Scientist: The target is an excisionase-family DNA-binding protein from Caldicellulosiruptor acetigenus, or possibly one domain of it, and the binder is a nanobody.

Target: MEIINLQKQREKIKRATYNIEEIAKLLGVSYKLASKLVHSKGFPKIQIGRRILVPKDLFWDWLKTNPEIKI

Starting nanobody: QVQLQESGGGLVQPGGSLTLSCAASGYSYHSISDGWFRQAPGKENEGVAAIDIRDGETTYADSVKGRFTISRDNAKDTVYLRMNSLKPEDTAIYYCASTNLDEVLDILYFYWGQGTQVTVSS

Numbering runs sequentially along each chain, with no antibody scheme. Where is the site?

Colleague: It spans the target's helical Leu27, Leu33, Leu37, Trp60 and Leu63, the loop at Gly28 and Val29, and a strand from Glu68 to Lys70, followed by Ile71. Every structure and outcome here is computed, with no laboratory measurement behind it.

Scientist: Suppose someone swaps Asp106 to Trp and Phe110 to Met, both in CDR3. Would that be an upgrade?

Colleague: No, a large predicted downgrade, with no reliable pose. In the starting design, Asp106 pairs backbones with target Ile71, while Phe110 lies against target Leu27, Leu63 and Ile69. Losing that ring may matter, but either replacement could be responsible.

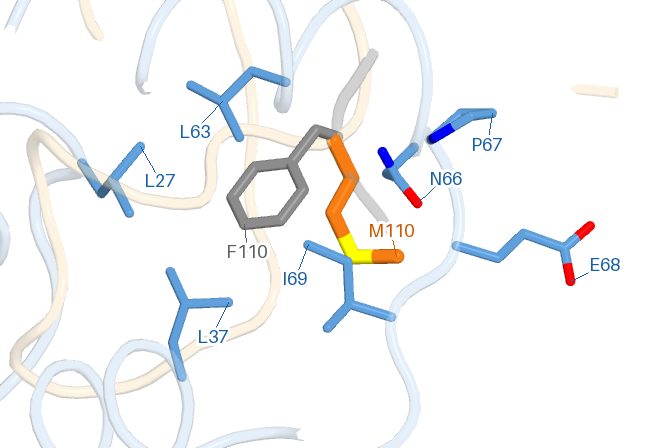
Phe110 to Met overlaid on the earlier pose near target Leu27, Leu63 and Ile69, with the old side chain gray, the new orange and the target blue. Each close-up shows one of several predicted models, with close polar atoms joined by dashes; the text follows the consensus of the predictions, so the two can differ.

Scientist: Would Ala50 to Lys in CDR2, with Phe110 to Arg, make the binder better?

Colleague: Probably not; it looks far worse, and no convincing complex forms. Ala50 only grazes target Lys25 and Gly28. Lysine might repel the former, while arginine would bring charge into Phe110's greasy patch.

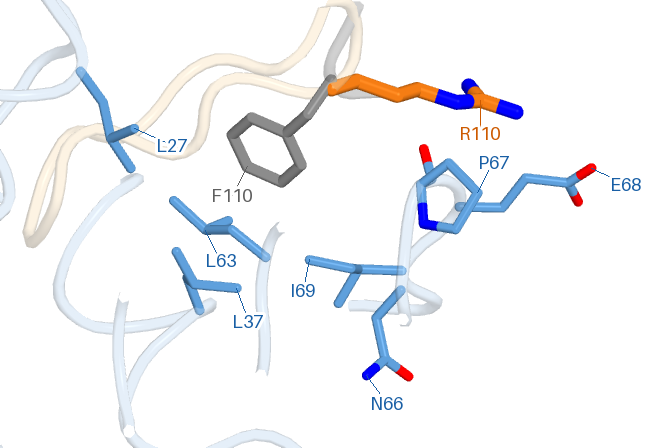
Phe110 to Arg overlaid on the earlier pose near target Leu27, Leu63 and Ile69.

Scientist: Does Ile32 to Val in CDR1, with Asp106 to Leu, enhance binding?

Colleague: No, it sharply reduces predicted binding and leaves the pose uncertain. Valine may shorten Ile32's reach to target Val29, or leucine may disturb the pairing with target Ile71.

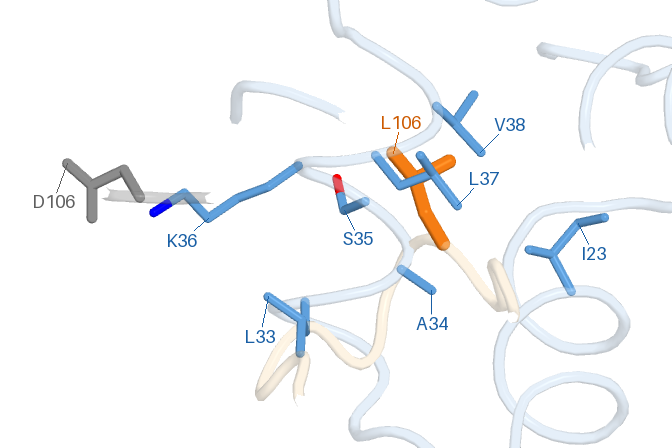
Asp106 to Leu overlaid on the earlier pose near target Leu33 and Leu37.

Scientist: How's binding affected by Ser33 to Tyr in CDR1 and Ile107 to Met in CDR3?

Colleague: Positively, in the prediction, and this becomes the running best. Ser33 hydrogen-bonds to the backbone of target Leu27 and Gly28; tyrosine rests on both and bonds to the target's Lys25 backbone. Methionine adds target Ile69 to isoleucine's contacts with Glu68 and Lys70, and binder Phe110 gains target Leu37, Trp62 and Pro67. Closer packing may explain it.

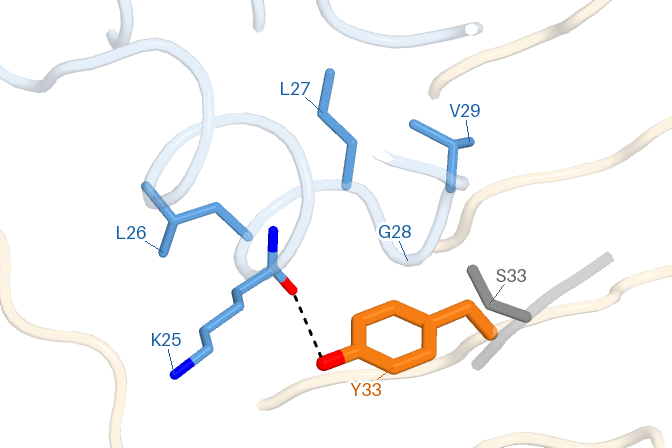
Ser33 to Tyr beside target Lys25, Leu27 and Gly28.

Scientist: With Leu108 to Ile and Tyr109 to Lys in CDR3, is it a stronger binder than the running best, or a weaker one?

Colleague: A stronger one, as modelled, so both carry forward. Isoleucine keeps leucine's contacts with target Leu33 and Ile71 and its backbone bond to Ile69, and now packs against Ile69 too. Lysine, like tyrosine, lies along target Glu68. Isoleucine's liking for strands or lysine's complementary charge could be helping.

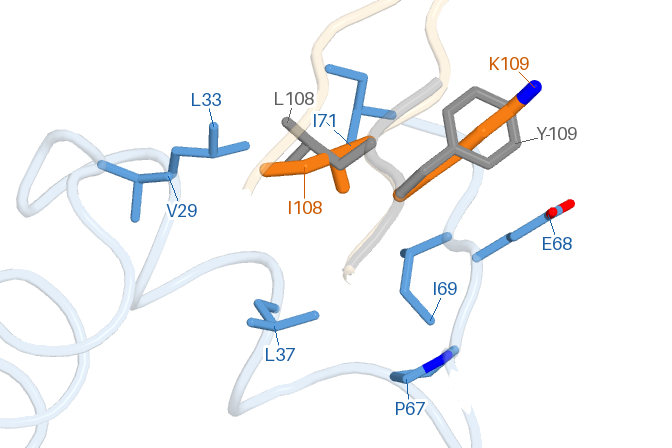
Leu108 to Ile and Tyr109 to Lys near target Leu33, Glu68, Ile69 and Ile71.

Scientist: Rate Met107 to Gln as a modification.

Colleague: Very harmful, most likely; no dependable pose remains. Methionine covers target Glu68, Ile69 and Lys70. Glutamine is similar in length but polar, so this lone replacement suggests that hydrophobic packing matters here.

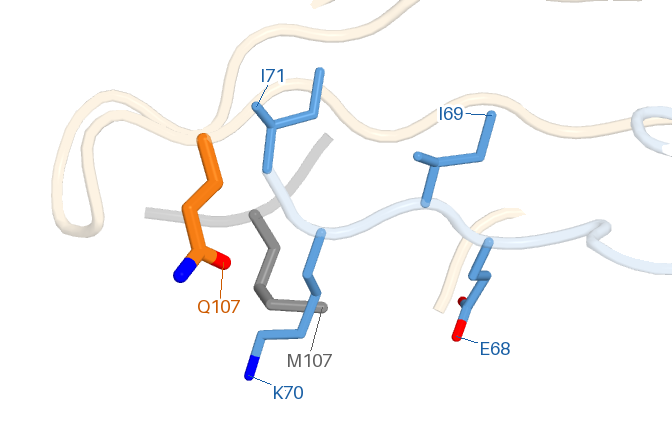
Met107 to Gln beside target Glu68, Ile69 and Lys70.

Scientist: Suppose we swap Asp106 to Val and Tyr111 to Trp in CDR3. An upgrade?

Colleague: No, a predicted downgrade. Valine retains the backbone bond and packing with target Ile71, and tryptophan touches target Asn66 as tyrosine does, so the contacts don't explain it.

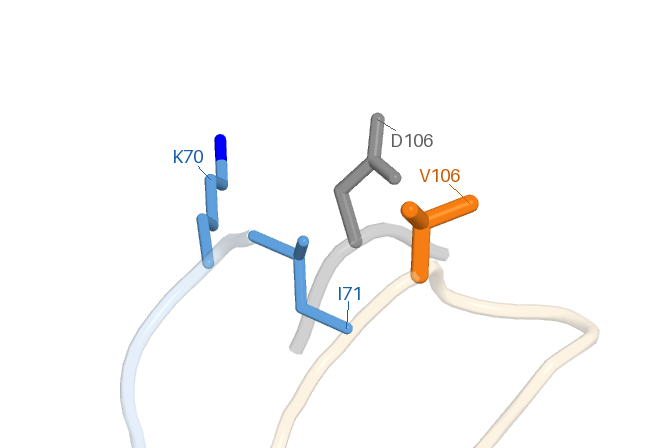
Asp106 to Val beside target Lys70 and Ile71.

Scientist: Would Tyr33 to Leu with Ile108 to Arg improve the binder?

Colleague: Probably not; it looks much worse, with no trustworthy placement. Leucine cannot make tyrosine's hydrogen bond to target Lys25, and arginine would put a charge among target Leu33, Ile69 and Ile71. Either could hurt.

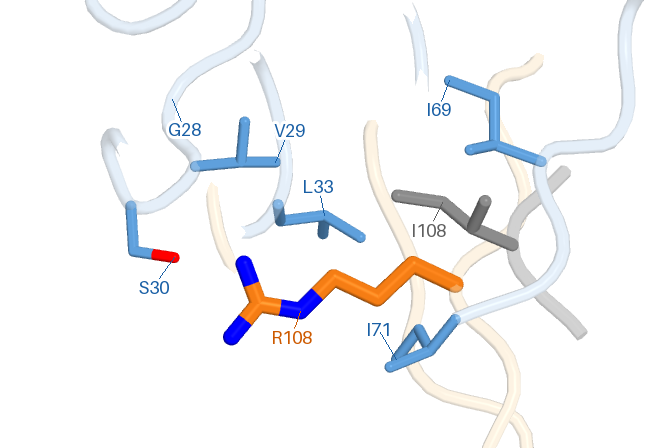
Ile108 to Arg near target Leu33, Ile69 and Ile71.

Scientist: Does Tyr33 to Ser, with Asp55 to Glu in CDR2, enhance binding?

Colleague: Yes, it enhances predicted binding, giving a new running best. Serine bonds to the target's Leu27 backbone instead of Lys25, and position 55 makes no lasting contact either way. Binder Thr59 now bonds to target Lys25, and the framework's Asn45 and Phe37 reach target Lys64 and Leu26, though a salt bridge from binder Glu44 to target Lys56 goes. The smaller residue may let the nanobody settle differently.

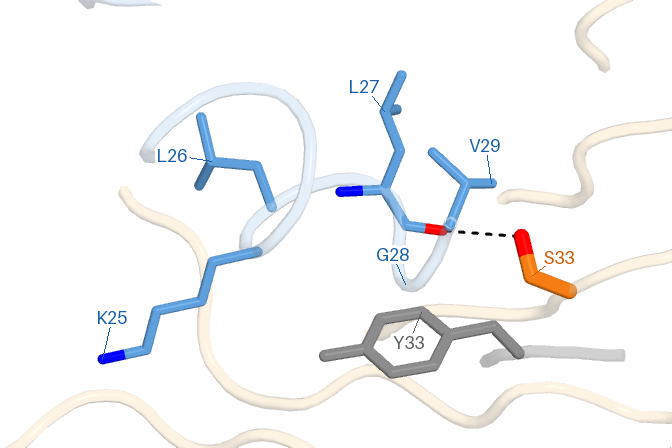
Tyr33 to Ser beside target Lys25, Leu27 and Gly28.

Scientist: How's binding affected by Asp106 to Glu?

Colleague: It isn't, really, in the prediction, so Asp106 stays. Glutamate loses the packing against target Ile71 but keeps the backbone bond, which suggests that this packing is dispensable.

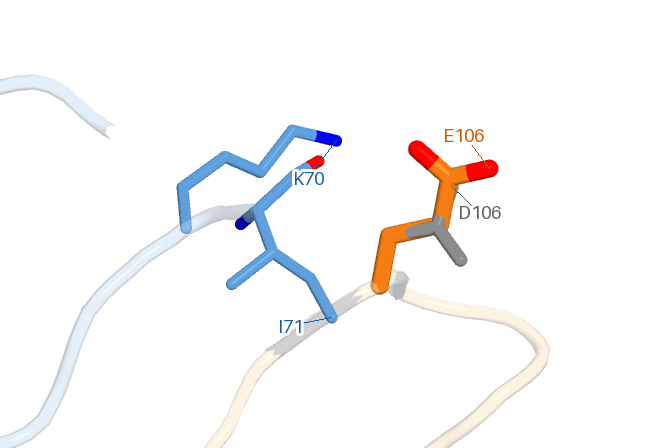
Asp106 to Glu beside target Lys70 and Ile71.

Scientist: Stronger or weaker with Tyr29 to Phe in CDR1 and Ile108 to Arg?

Colleague: Far weaker, as computed, with no settled pose. Tyr29 has no consistent target contact, whereas Ile108 nestles against target Leu33 and Ile71. Charge in that hydrophobic spot is again the likelier cause.

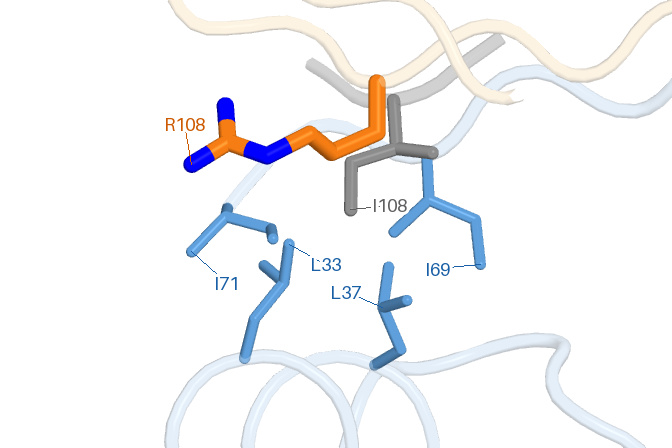
Ile108 to Arg near target Leu33, Leu37 and Ile71.

Scientist: Rate Thr99 to Ile in CDR3.

Colleague: Neutral, most likely, and it isn't kept. Threonine skims target Leu27 and Val29, while isoleucine packs against Leu27. Binder Leu101 gains target Leu33, but binder Phe110 and Trp112 lose target Trp62 and Leu63 respectively, so the shifts may cancel.

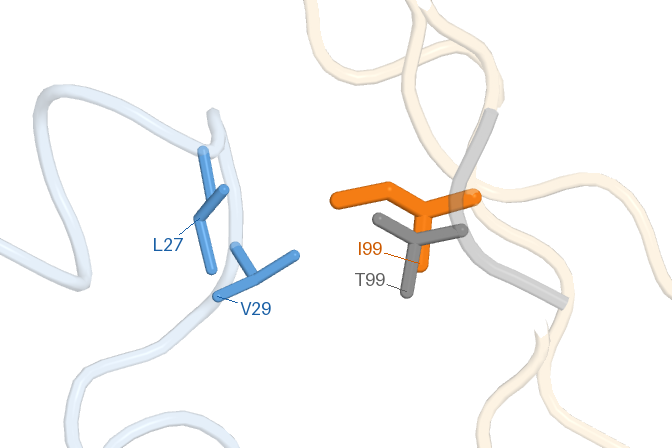
Thr99 to Ile beside target Leu27 and Val29.

Scientist: Suppose the step is Ile32 to Trp with Tyr111 to Phe. Is that an upgrade?

Colleague: No, a steep predicted downgrade. Tryptophan presses on target Val29 and Leu33, which isoleucine only brushes, and position 111 stays at the fringe of target Asn66. Binder Asn45 loses its bond to target Lys64. The bulky ring might shift the nanobody, but that is uncertain.

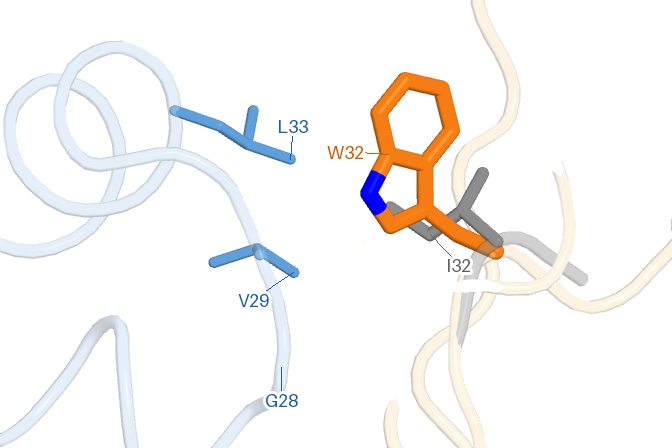
Ile32 to Trp beside target Gly28, Val29 and Leu33.

Scientist: Would Tyr29 to Phe with Asp106 to His make it better?

Colleague: Probably not; it looks unchanged, and neither is kept. Position 29 still makes no stable contact, and histidine keeps only the backbone bond to target Ile71. Binder Ile108 gains target Leu37, while Leu105 and Met107 lose target Lys70. Since Phe29 is tolerated here, Arg108 looks more responsible for the earlier loss.

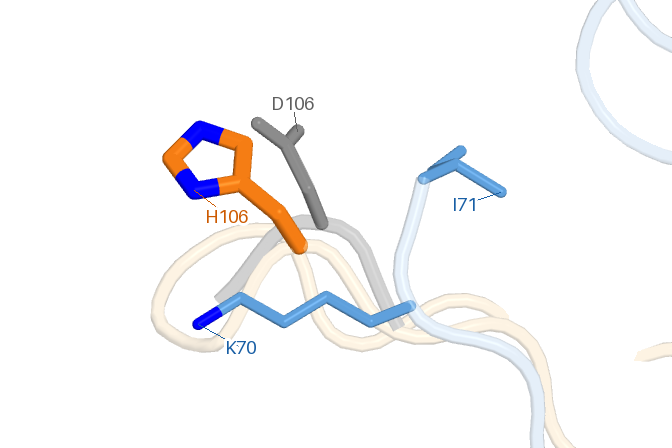
Asp106 to His beside target Lys70 and Ile71.

Scientist: Does Tyr29 to Gly, with Leu105 to Met in CDR3, enhance binding?

Colleague: No, predicted binding is essentially unaltered, so the running best stands. Position 29 remains out of steady contact, and position 105 bonds to target Lys70 through its backbone, which either residue can supply.

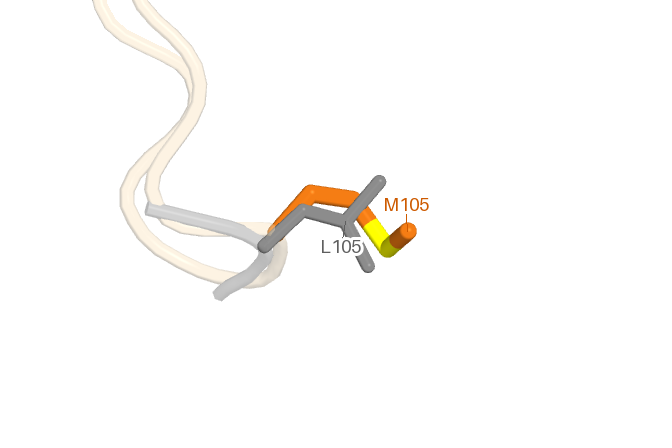
Leu105 to Met, with no target residue close enough to draw.

Scientist: How's binding affected by Lys109 to Phe and Phe110 to Tyr?

Colleague: Very negatively, in the prediction. Phe109 still touches target Glu68, but without a positive charge. Tyr110 keeps target Leu27, Leu63 and the backbone bond to Pro67, yet loses packing with Leu37, Trp62 and Pro67. Its hydroxyl may fit that hydrophobic pocket poorly, though the two effects can't be separated.

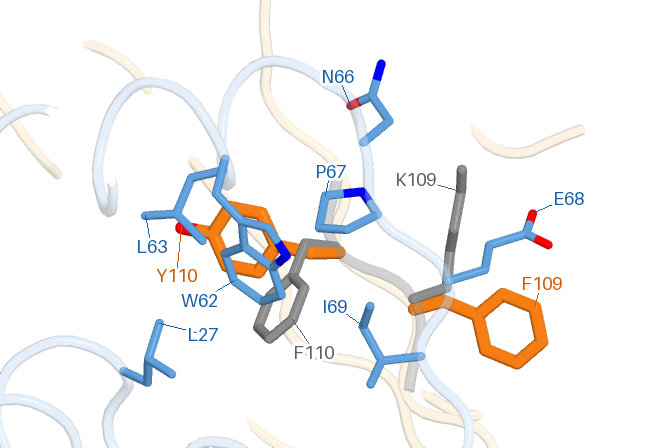
Lys109 to Phe and Phe110 to Tyr near target Leu27, Trp62, Leu63 and Glu68.

Scientist: Is the Asp106 to Gly variant stronger than the running best, or weaker?

Colleague: Stronger, as modelled, and it takes over. Glycine gives up packing on target Ile71 but keeps the backbone bond. Binder Ile108 gains target Leu37, while Met107 loses target Ile69. Histidine also brings that Leu37 contact without a predicted gain, so glycine's backbone freedom may be what counts.

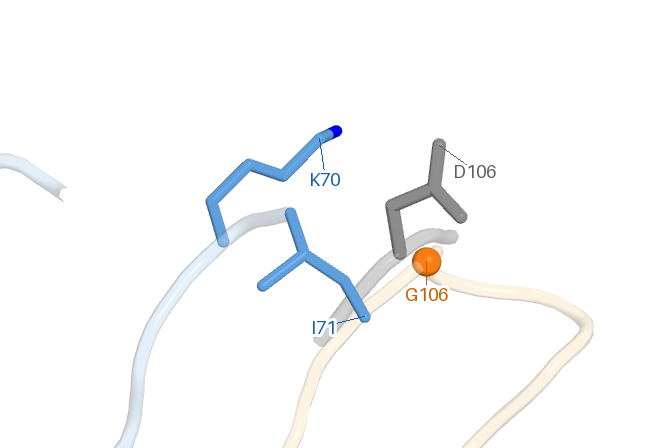
Asp106 to Gly beside target Lys70 and Ile71.

Scientist: Rate Met107 to Ile with Lys109 to Tyr.

Colleague: Very harmful, most likely, with no credible pose. It replaces the methionine lying on target Glu68 and Lys70 and the lysine beside Glu68. Both incoming residues dock in the starting design, so their effect seems to depend on the surrounding sequence.

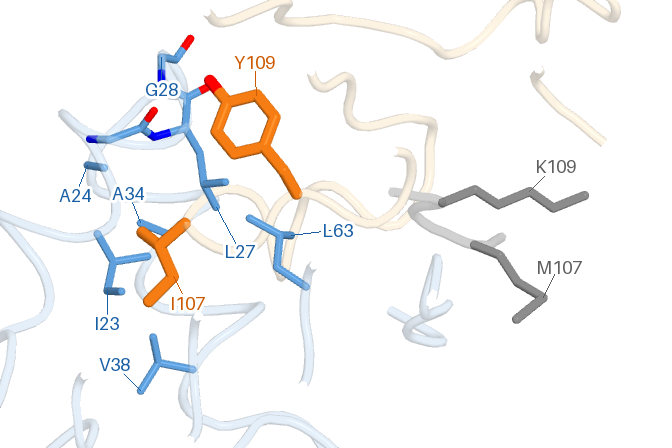
Met107 to Ile and Lys109 to Tyr overlaid on the earlier pose near target Leu26, Leu27 and Leu63.

Scientist: Suppose someone swaps Ser33 to Asp and Ile108 to Val. Would that be an upgrade?

Colleague: No, a predicted downgrade. Aspartate still touches target Gly28 but loses serine's bond to the Leu27 backbone. The shorter valine keeps target Leu37 and Ile71 but misses Leu33. Binder Asn45 and Thr59 also lose their hydrogen bonds, so either replacement may loosen the fit.

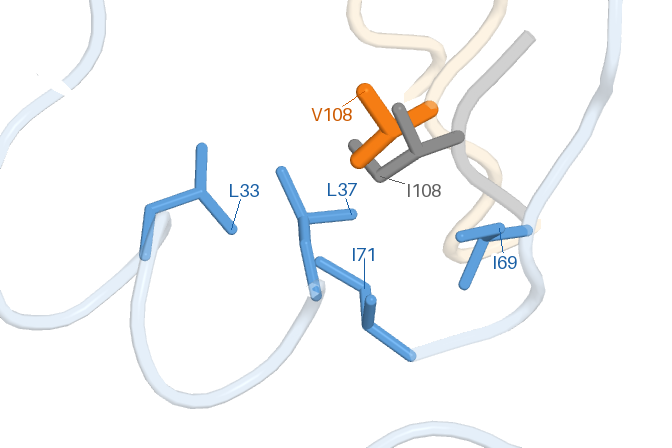
Ile108 to Val near target Leu33, Leu37, Ile69 and Ile71.

Scientist: Which design comes out best overall?

Colleague: The one from the Asp106 to Gly step, which also carries Asp55 to Glu, Ile107 to Met, Leu108 to Ile and Tyr109 to Lys. It is predicted to bind far better than the start, with a confidently modelled interface.

Final nanobody: QVQLQESGGGLVQPGGSLTLSCAASGYSYHSISDGWFRQAPGKENEGVAAIDIREGETTYADSVKGRFTISRDNAKDTVYLRMNSLKPEDTAIYYCASTNLDEVLGMIKFYWGQGTQVTVSS

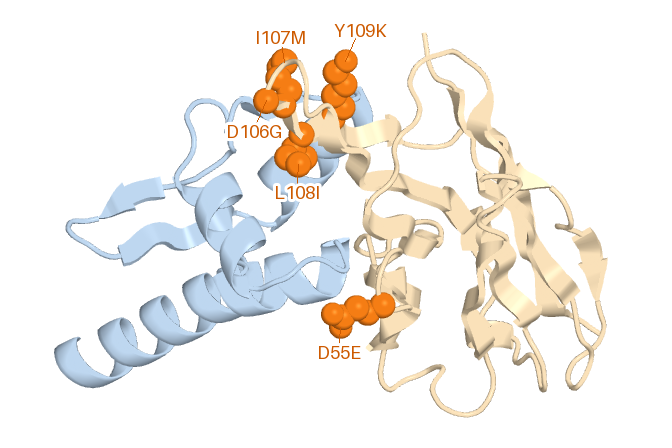
The final complex, with the target pale blue, the binder pale orange and side chains that differ from the start as orange spheres.

Scientist: What does this target want from a binder?

Colleague: The predictions favor a CDR3 that pairs like a strand, with binder positions 106, 108 and 110 bonding to the backbone of target Ile71, Ile69 and Pro67. They favor glycine at 106, methionine at 107, isoleucine at 108 against target Leu33, Leu37 and Ile71, lysine at 109 beside target Glu68, and phenylalanine at 110 in the hydrophobic pocket. Around that core, binder Ser33 bonds to the target's Leu27 backbone, and framework Phe37, Asn45 and Trp112 cover target Trp60.

They disfavor glutamine at 107. On the weaker evidence of paired replacements, they also disfavor arginine or valine at 108, replacing Phe110, tryptophan at 32, and valine, leucine or tryptophan at 106. Extra contacts alone do not ensure better predicted binding.